Engineer: The target is a DUF4176 domain-containing protein from the Terrabacteria group. The site is largely loops, mixing basic and acidic side chains with exposed glycines and a few hydrophobic residues. How does a nanobody satisfy so many kinds of chemistry at once?

The target sequence is: MYKNLLPIGSVVLLKGGKQRVMITGRVLTRAGDPIVYDYAGCRFPQGIGADNTLFFNRDLVDRVFFLGLQDEEELAYEKYLAGIDHVEMKDGRLVPVMINK

The starting nanobody is: QVQLVESGGGLVQAGGSLRLSCAASGSISSITAMGWYRQAPGKQRDFLAVITDDGSTNYADSVKGRFTISRDNAKNTAYLQMNSLKVEDTAVYYCAASDVDDMAAHYWGQGTQVTVSS

A model of the two together, with the target as the first chain:
Amino acid sequence: MYKNLLPIGSVVLLKGGKQRVMITGRVLTRAGDPIVYDYAGCRFPQGIGADNTLFFNRDLVDRVFFLGLQDEEELAYEKYLAGIDHVEMKDGRLVPVMINK
Amino acid sequence: QVQLVESGGGLVQAGGSLRLSCAASGSISSITAMGWYRQAPGKQRDFLAVITDDGSTNYADSVKGRFTISRDNAKNTAYLQMNSLKVEDTAVYYCAASDVDDMAAHYWGQGTQVTVSS
């Protein structure tokens, strides 16, 4: 389910948006909300601020201005994410369910 | 803080139409946009349409030309008119509201089932 996610540090524009966003997290939930999102982000270039974290999925991404760092660690993490079938909420924690091989 | 209540879902024949409604209540002064998403079993929640407080709209390519989002200024209610429905439109439809400039959803409704039969 999580193949080809953009790396953290990528700078994007969302559909209908005027403010660019930097991706700061992947495969996560908002506190108090069981929905699992592809991305969390902050305003670019302002950065992380109080109550300004954005949560969105890949289908809302309109344009990529900058692709984040893809070193060996990032590529290994992308492979890990690609092995996830889905994510469940158990006891307040995200628990990935892996694709059976 | 913000509560969203969807209505108007149901069963419809392929080629038919439905109109969904979403009423917002609570701390609604912070809402900058309202939108619609849908989720089929085993899939992510897909973006469909958004309308901002200035009336600008944006649509997913998959529904452009078939779906129309609108908003009642006085009632804090968004609508999704769905025409030319296909079996692949079968999903739970969720209303969403945004409270930041970037149109990302923050608040969600409970969802309403739409089933399109051939």

Analyst: All structures and binding effects here are computed; none of these binders has been made or measured. Numbering is sequential along each chain, without an antibody scheme. Each variant is compared with the parent, the best design so far.

Engineer: Binder N58 in CDR2 rests on target K15. In CDR3, D102 lies against target Q19, V21 and L54, and H106 against R30. What happens to binding with N58L+D102S+H106D?

Analyst: Predicted binding gets much weaker, and no reliable pose emerges. Three contacting side chains change together, so the cause cannot be assigned.

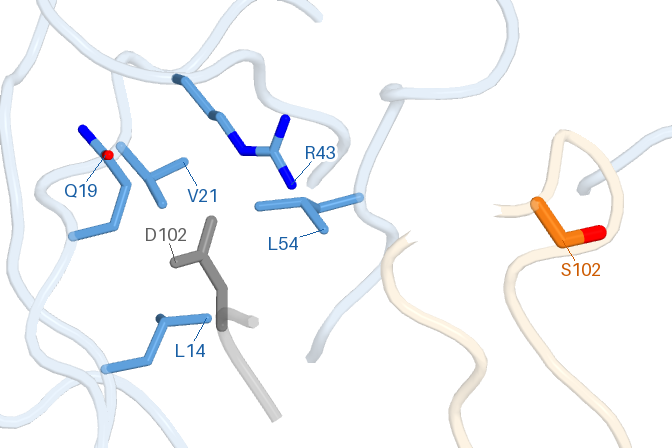
D102S on the parent's pose near target Q19, V21, R43 and L54, with the old side chain gray, the new orange and the target blue. Dashes in these pictures mark polar contacts in a single prediction; a bond that most other predictions lack is treated as absent in the text.

Engineer: Next to H106, binder A105 hydrogen-bonds to target R30 through its backbone. Does A105I+H106S enhance binding?

Analyst: No, it sharply reduces predicted binding, leaving the pose uncertain. Isoleucine may crowd the backbone bond, or serine may be too small to cover R30.

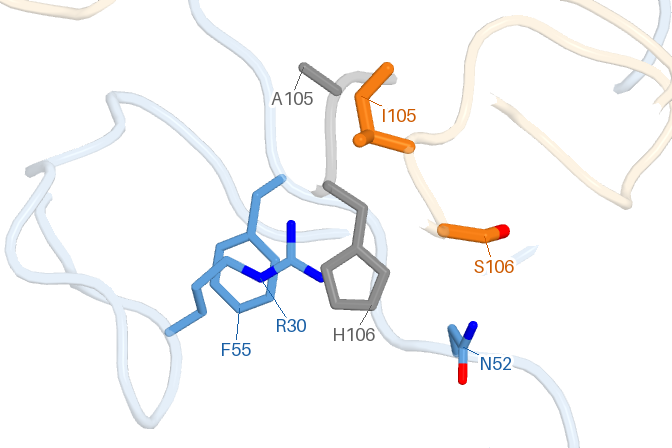
A105I+H106S beside target R30, N52 and F55.

Engineer: Is H106I alone, again changing the residue against target R30, expected to enhance or reduce affinity?

Analyst: It is expected to reduce it greatly, with no dependable pose. Here the cause is isolated. Isoleucine branches close to the backbone and may fit poorly where the flat histidine ring lay.

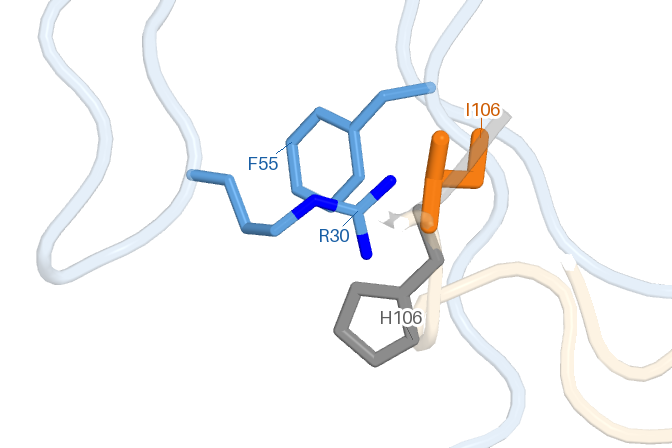
H106I on the parent's pose, near target R30 and F55.

Engineer: Binder A33 in CDR1 has no steady contact, while M103 in CDR3 sits on target G16. Your verdict on A33T+M103G: help, hindrance or neither?

Analyst: A large predicted help, and this becomes the parent. T33 grazes G16, and G103 brushes target K15, G16, G17 and L60. Binder V50 now meets K15 and G16, Q44 reaches target N57, and H106 leaves R30. Removing methionine may let the glycine-rich target loop settle closer, though threonine could share the credit.

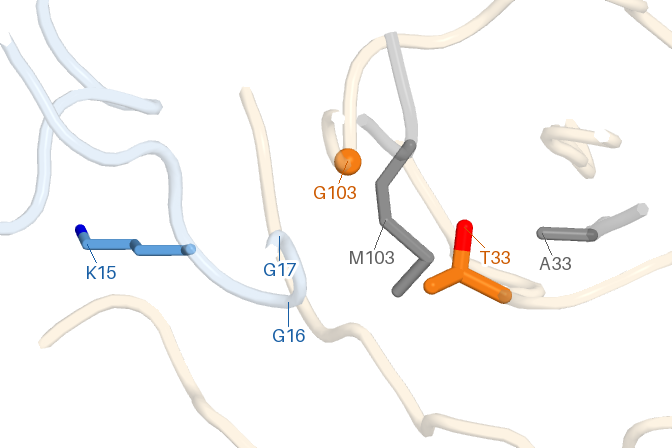
A33T+M103G beside target K15, G16 and G17.

Engineer: Binder T52 in CDR2 touches target G16, A105 bonds to R30, and H106 now rests on L54. Say we introduce T52S+A105V+H106L. Gain, loss or no real change?

Analyst: A predicted gain, so all three carry forward. S52 only skims G16, but the backbones of V105 and L106 both bond to R30. Binder D99 gains a salt bridge to target R43, while R45 loses its backbone bond to N57. CDR3 may be better seated between the two arginines. Leucine branches farther out than the isoleucine tried earlier, but the parent differs too.

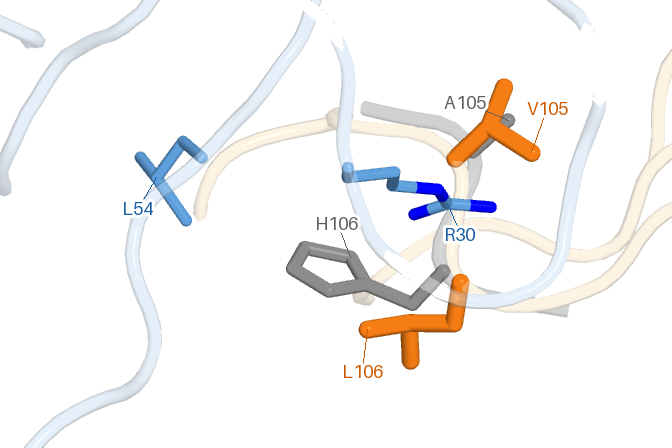
A105V+H106L near target R30 and L54.

Engineer: Binder M34 in CDR1 makes no lasting target contact. What happens with M34P?

Analyst: Predicted binding improves, giving a new parent. P34 makes no steady contact either, and binder F47 loses its packing against target D59, so contacts don't explain the gain. Proline restricts the backbone and might favor a useful shape, although this position normally faces the nanobody's core.

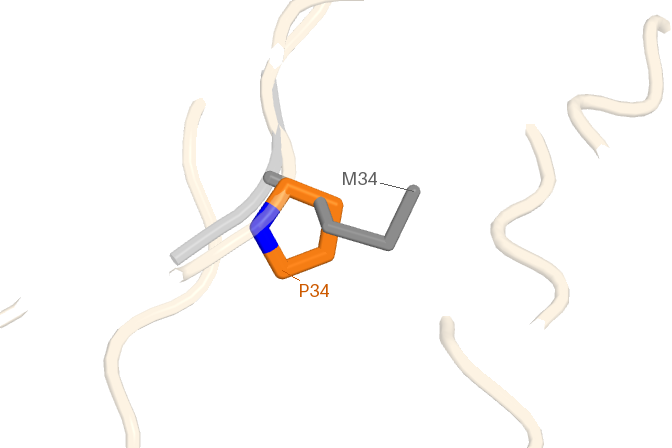
M34P, with no target residue close enough to draw.

Engineer: Binder S52 skims target G16, V100 in CDR3 grazes G16 and K18, and G103 brushes L14 through G17 and L60. Does S52T+V100T+G103L enhance binding?

Analyst: No, predicted binding falls steeply and the pose becomes unreliable. Threonine at 52 was compatible with earlier poses, so I suspect leucine crowding the target loop, though V100T may contribute.

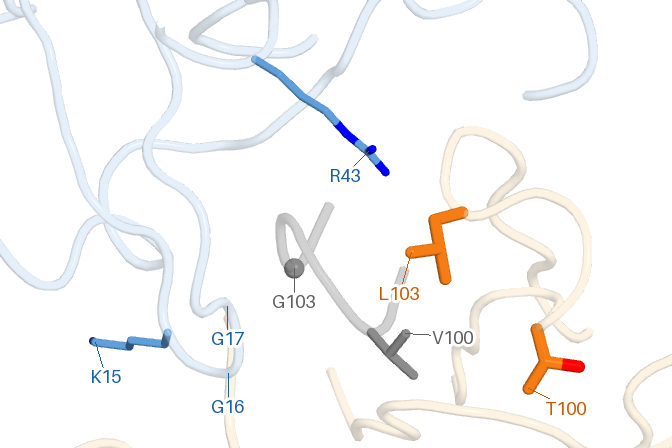
V100T and G103L on the parent's pose, near target K15, G16, G17 and R43.

Engineer: In CDR2, V50 lies on target G16 and N58 on K15. Is V50Q+N58D expected to enhance or reduce affinity?

Analyst: A large reduction is expected, with no convincing pose. Glutamine may be too long and polar for valine's place. Aspartate could pair with K15, but target D62 is nearby and might repel it.

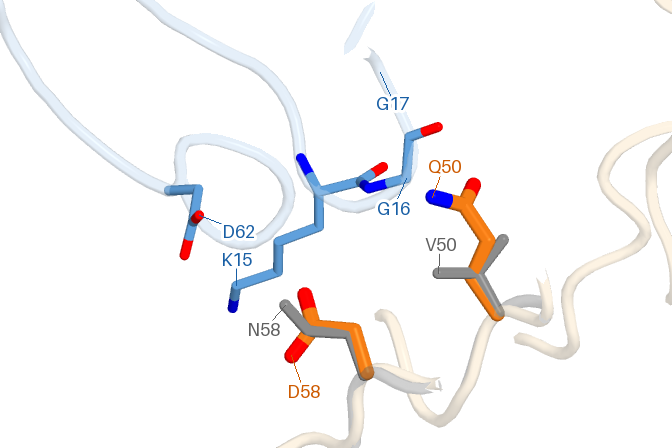
V50Q+N58D on the parent's pose, near target K15, G16, G17 and D62.

Engineer: Binder A104 in CDR3 sits against target L54. What is your verdict on A104L?

Analyst: A major hindrance in the prediction, which finds no trustworthy pose. Leucine suits a hydrophobic neighbor chemically, but alanine's methyl group probably fills the available space already.

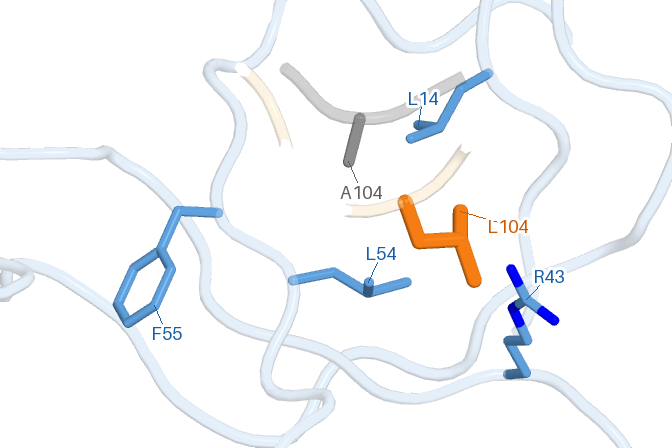
A104L on the parent's pose, near target L14, R43, L54 and F55.

Engineer: Binder V100 lightly touches target G16 and K18, and L106 bonds to R30 through its backbone. With V100L+L106F, gain, loss or no real change?

Analyst: A large predicted loss. L100 grazes R43 instead, while F106 keeps the R30 bond and reaches target N52. Binder D101 gains a salt bridge to R43, and F47 packs on D59 again. These added contacts don't explain the loss; the larger side chains might strain CDR3.

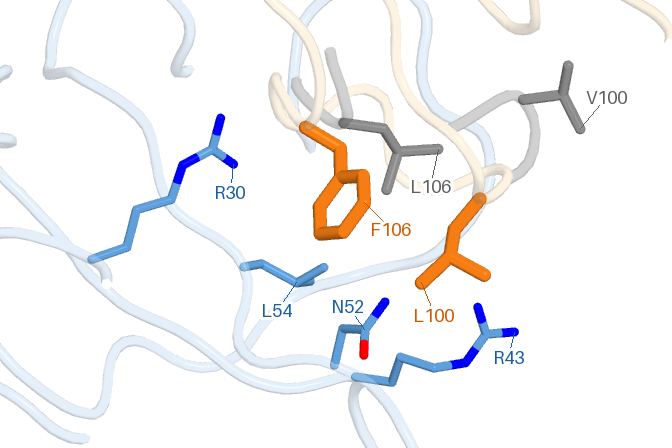
V100L+L106F near target R30, R43, N52 and L54.

Engineer: Binder S52, N58 and G103 all border the target loop around K15 and G16. What happens with S52Q+N58K+G103Q?

Analyst: Modelled binding gets far weaker, without a credible pose. All three side chains grow, which may crowd the loop, and lysine brings positive charge toward K15. Their effects can't be separated.

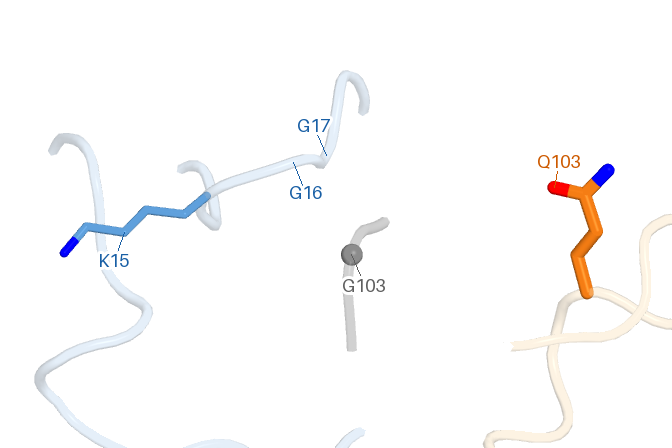
G103Q on the parent's pose, beside target K15, G16 and G17.

Engineer: Binder N58 touches target K15, D99 pairs with R43, and D101 bonds backbone to backbone with K18 and Q19. Does N58I+D99G+D101G enhance binding?

Analyst: No, it greatly reduces predicted binding. The pose shifts, none of the three new residues holds a contact, and binder Q44 loses its hydrogen bond to target D38. Glycine can still make backbone bonds, so their loss may reflect a looser or displaced CDR3.

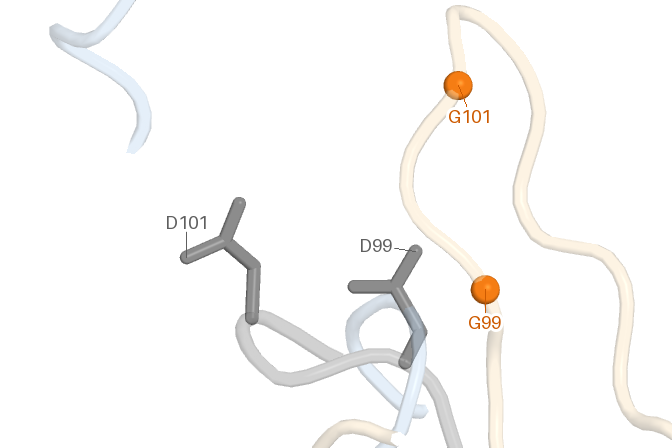
D99G and D101G, with the old binder laid onto the new pose and no target residue close enough to draw.

Engineer: Beside D101 and its backbone bonds, binder D102 forms a salt bridge with target R43 and touches L54. Is D101S+D102E expected to enhance or reduce affinity?

Analyst: It is expected to reduce it. S101 keeps the backbone bonds and adds a hydrogen bond to R43. E102 keeps the salt bridge and lies against Q19, V21, R43 and L54. However, D99 loses its bridge to R43, suggesting that the new residues displace a more useful partner.

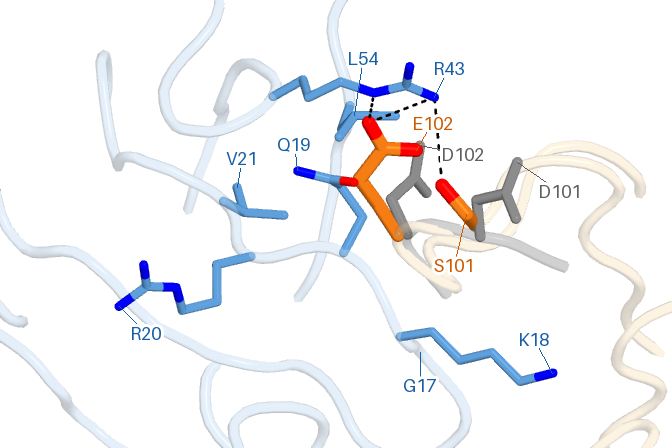
D101S+D102E near target K18, Q19, V21, R43 and L54.

Engineer: Binder D99 pairs with target R43, G103 skims the loop around G16, and V105 bonds to R30. Your verdict on D99K+G103L+V105A?

Analyst: A severe predicted hindrance, with no settled pose. Lysine turns an attraction to R43 into likely repulsion, and leucine may again crowd the loop. Alanine at 105 made the R30 bond in earlier designs, so it is less suspect.

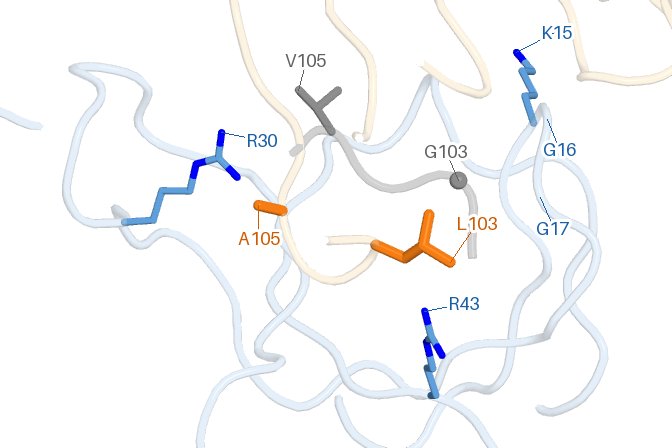
G103L and V105A on the parent's pose, near target K15, G16, G17, R30 and R43.

Engineer: Binder D53 in CDR2 forms a salt bridge with target K18, and D102 contacts R43 and L54. With D53E+D102S, gain, loss or no real change?

Analyst: No real change is predicted, so the parent stays. E53 retains the K18 bridge, and binder S52 rests more fully on G16. S102 gives up R43 but still touches L54. Either acid seems to serve at 53, and the charge at 102 looks dispensable.

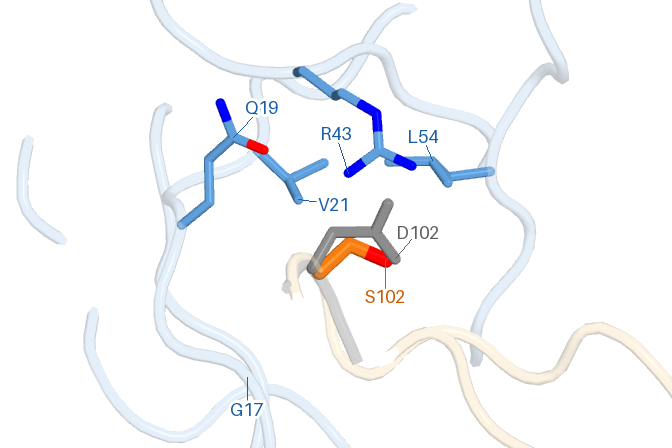
D102S near target Q19, V21, R43 and L54.

Engineer: And what happens with D102A alone, at that same contact with target R43 and L54?

Analyst: Nothing really; predicted binding is roughly unchanged, and the parent stays. A102 keeps L54 and loses the salt bridge. Binder S52 gains a hydrogen bond to the backbone of G16, while V50 slips off that residue. The bridge probably adds little because D99 already pairs with R43.

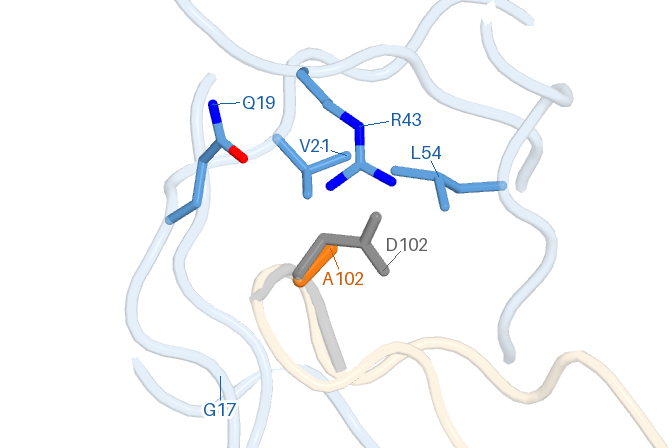
D102A near target Q19, V21, R43 and L54.

Engineer: Which design comes out best overall?

Analyst: The one carrying A33T+M34P+T52S+M103G+A105V+H106L. It is predicted to bind far better than the start, with a confidently modelled interface.

Its sequence is: QVQLVESGGGLVQAGGSLRLSCAASGSISSITTPGWYRQAPGKQRDFLAVISDDGSTNYADSVKGRFTISRDNAKNTAYLQMNSLKVEDTAVYYCAASDVDDGAVLYWGQGTQVTVSS

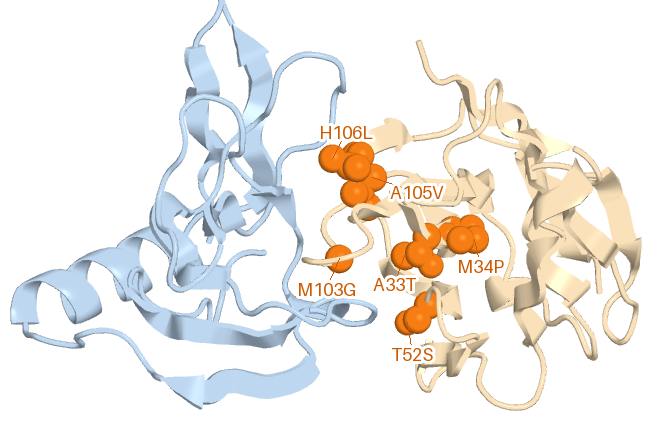
The final complex, with the target pale blue, the binder pale orange and the changed side chains as orange spheres.

Engineer: So what does this target want from a binder?

Analyst: The predictions favor a compact CDR3 held by backbone hydrogen bonds, from D101 to target K18 and Q19, and from V105 and L106 to R30. They favor alanine at 104 against L54 and, on evidence from combined edits, glycine at 103 and acids at 99 and 53, facing R43 and K18. Position 102 accepts aspartate, serine or alanine. Proline at 34 is favored without touching the target.

Binder V50 and N58 cover target G16 and K15. Every variant replacing N58 fares badly, though always with other edits. The framework supplies the rest, untested by any edit: Q44 bonds to target D38, R45 lies on I35, F47 meets K15, D59 and L60, and aromatic W108 meets D33, I35 and Y37. Binder D46 remains near the like-charged D59.

The predictions argue against leucine at 104 and, in the starting design, isoleucine at 106. Less directly, they disfavor bulk at 103, larger residues at 100 and 106 together, and removing or reversing the charge at 99. At this site, a close fit appears to matter more than added contacts.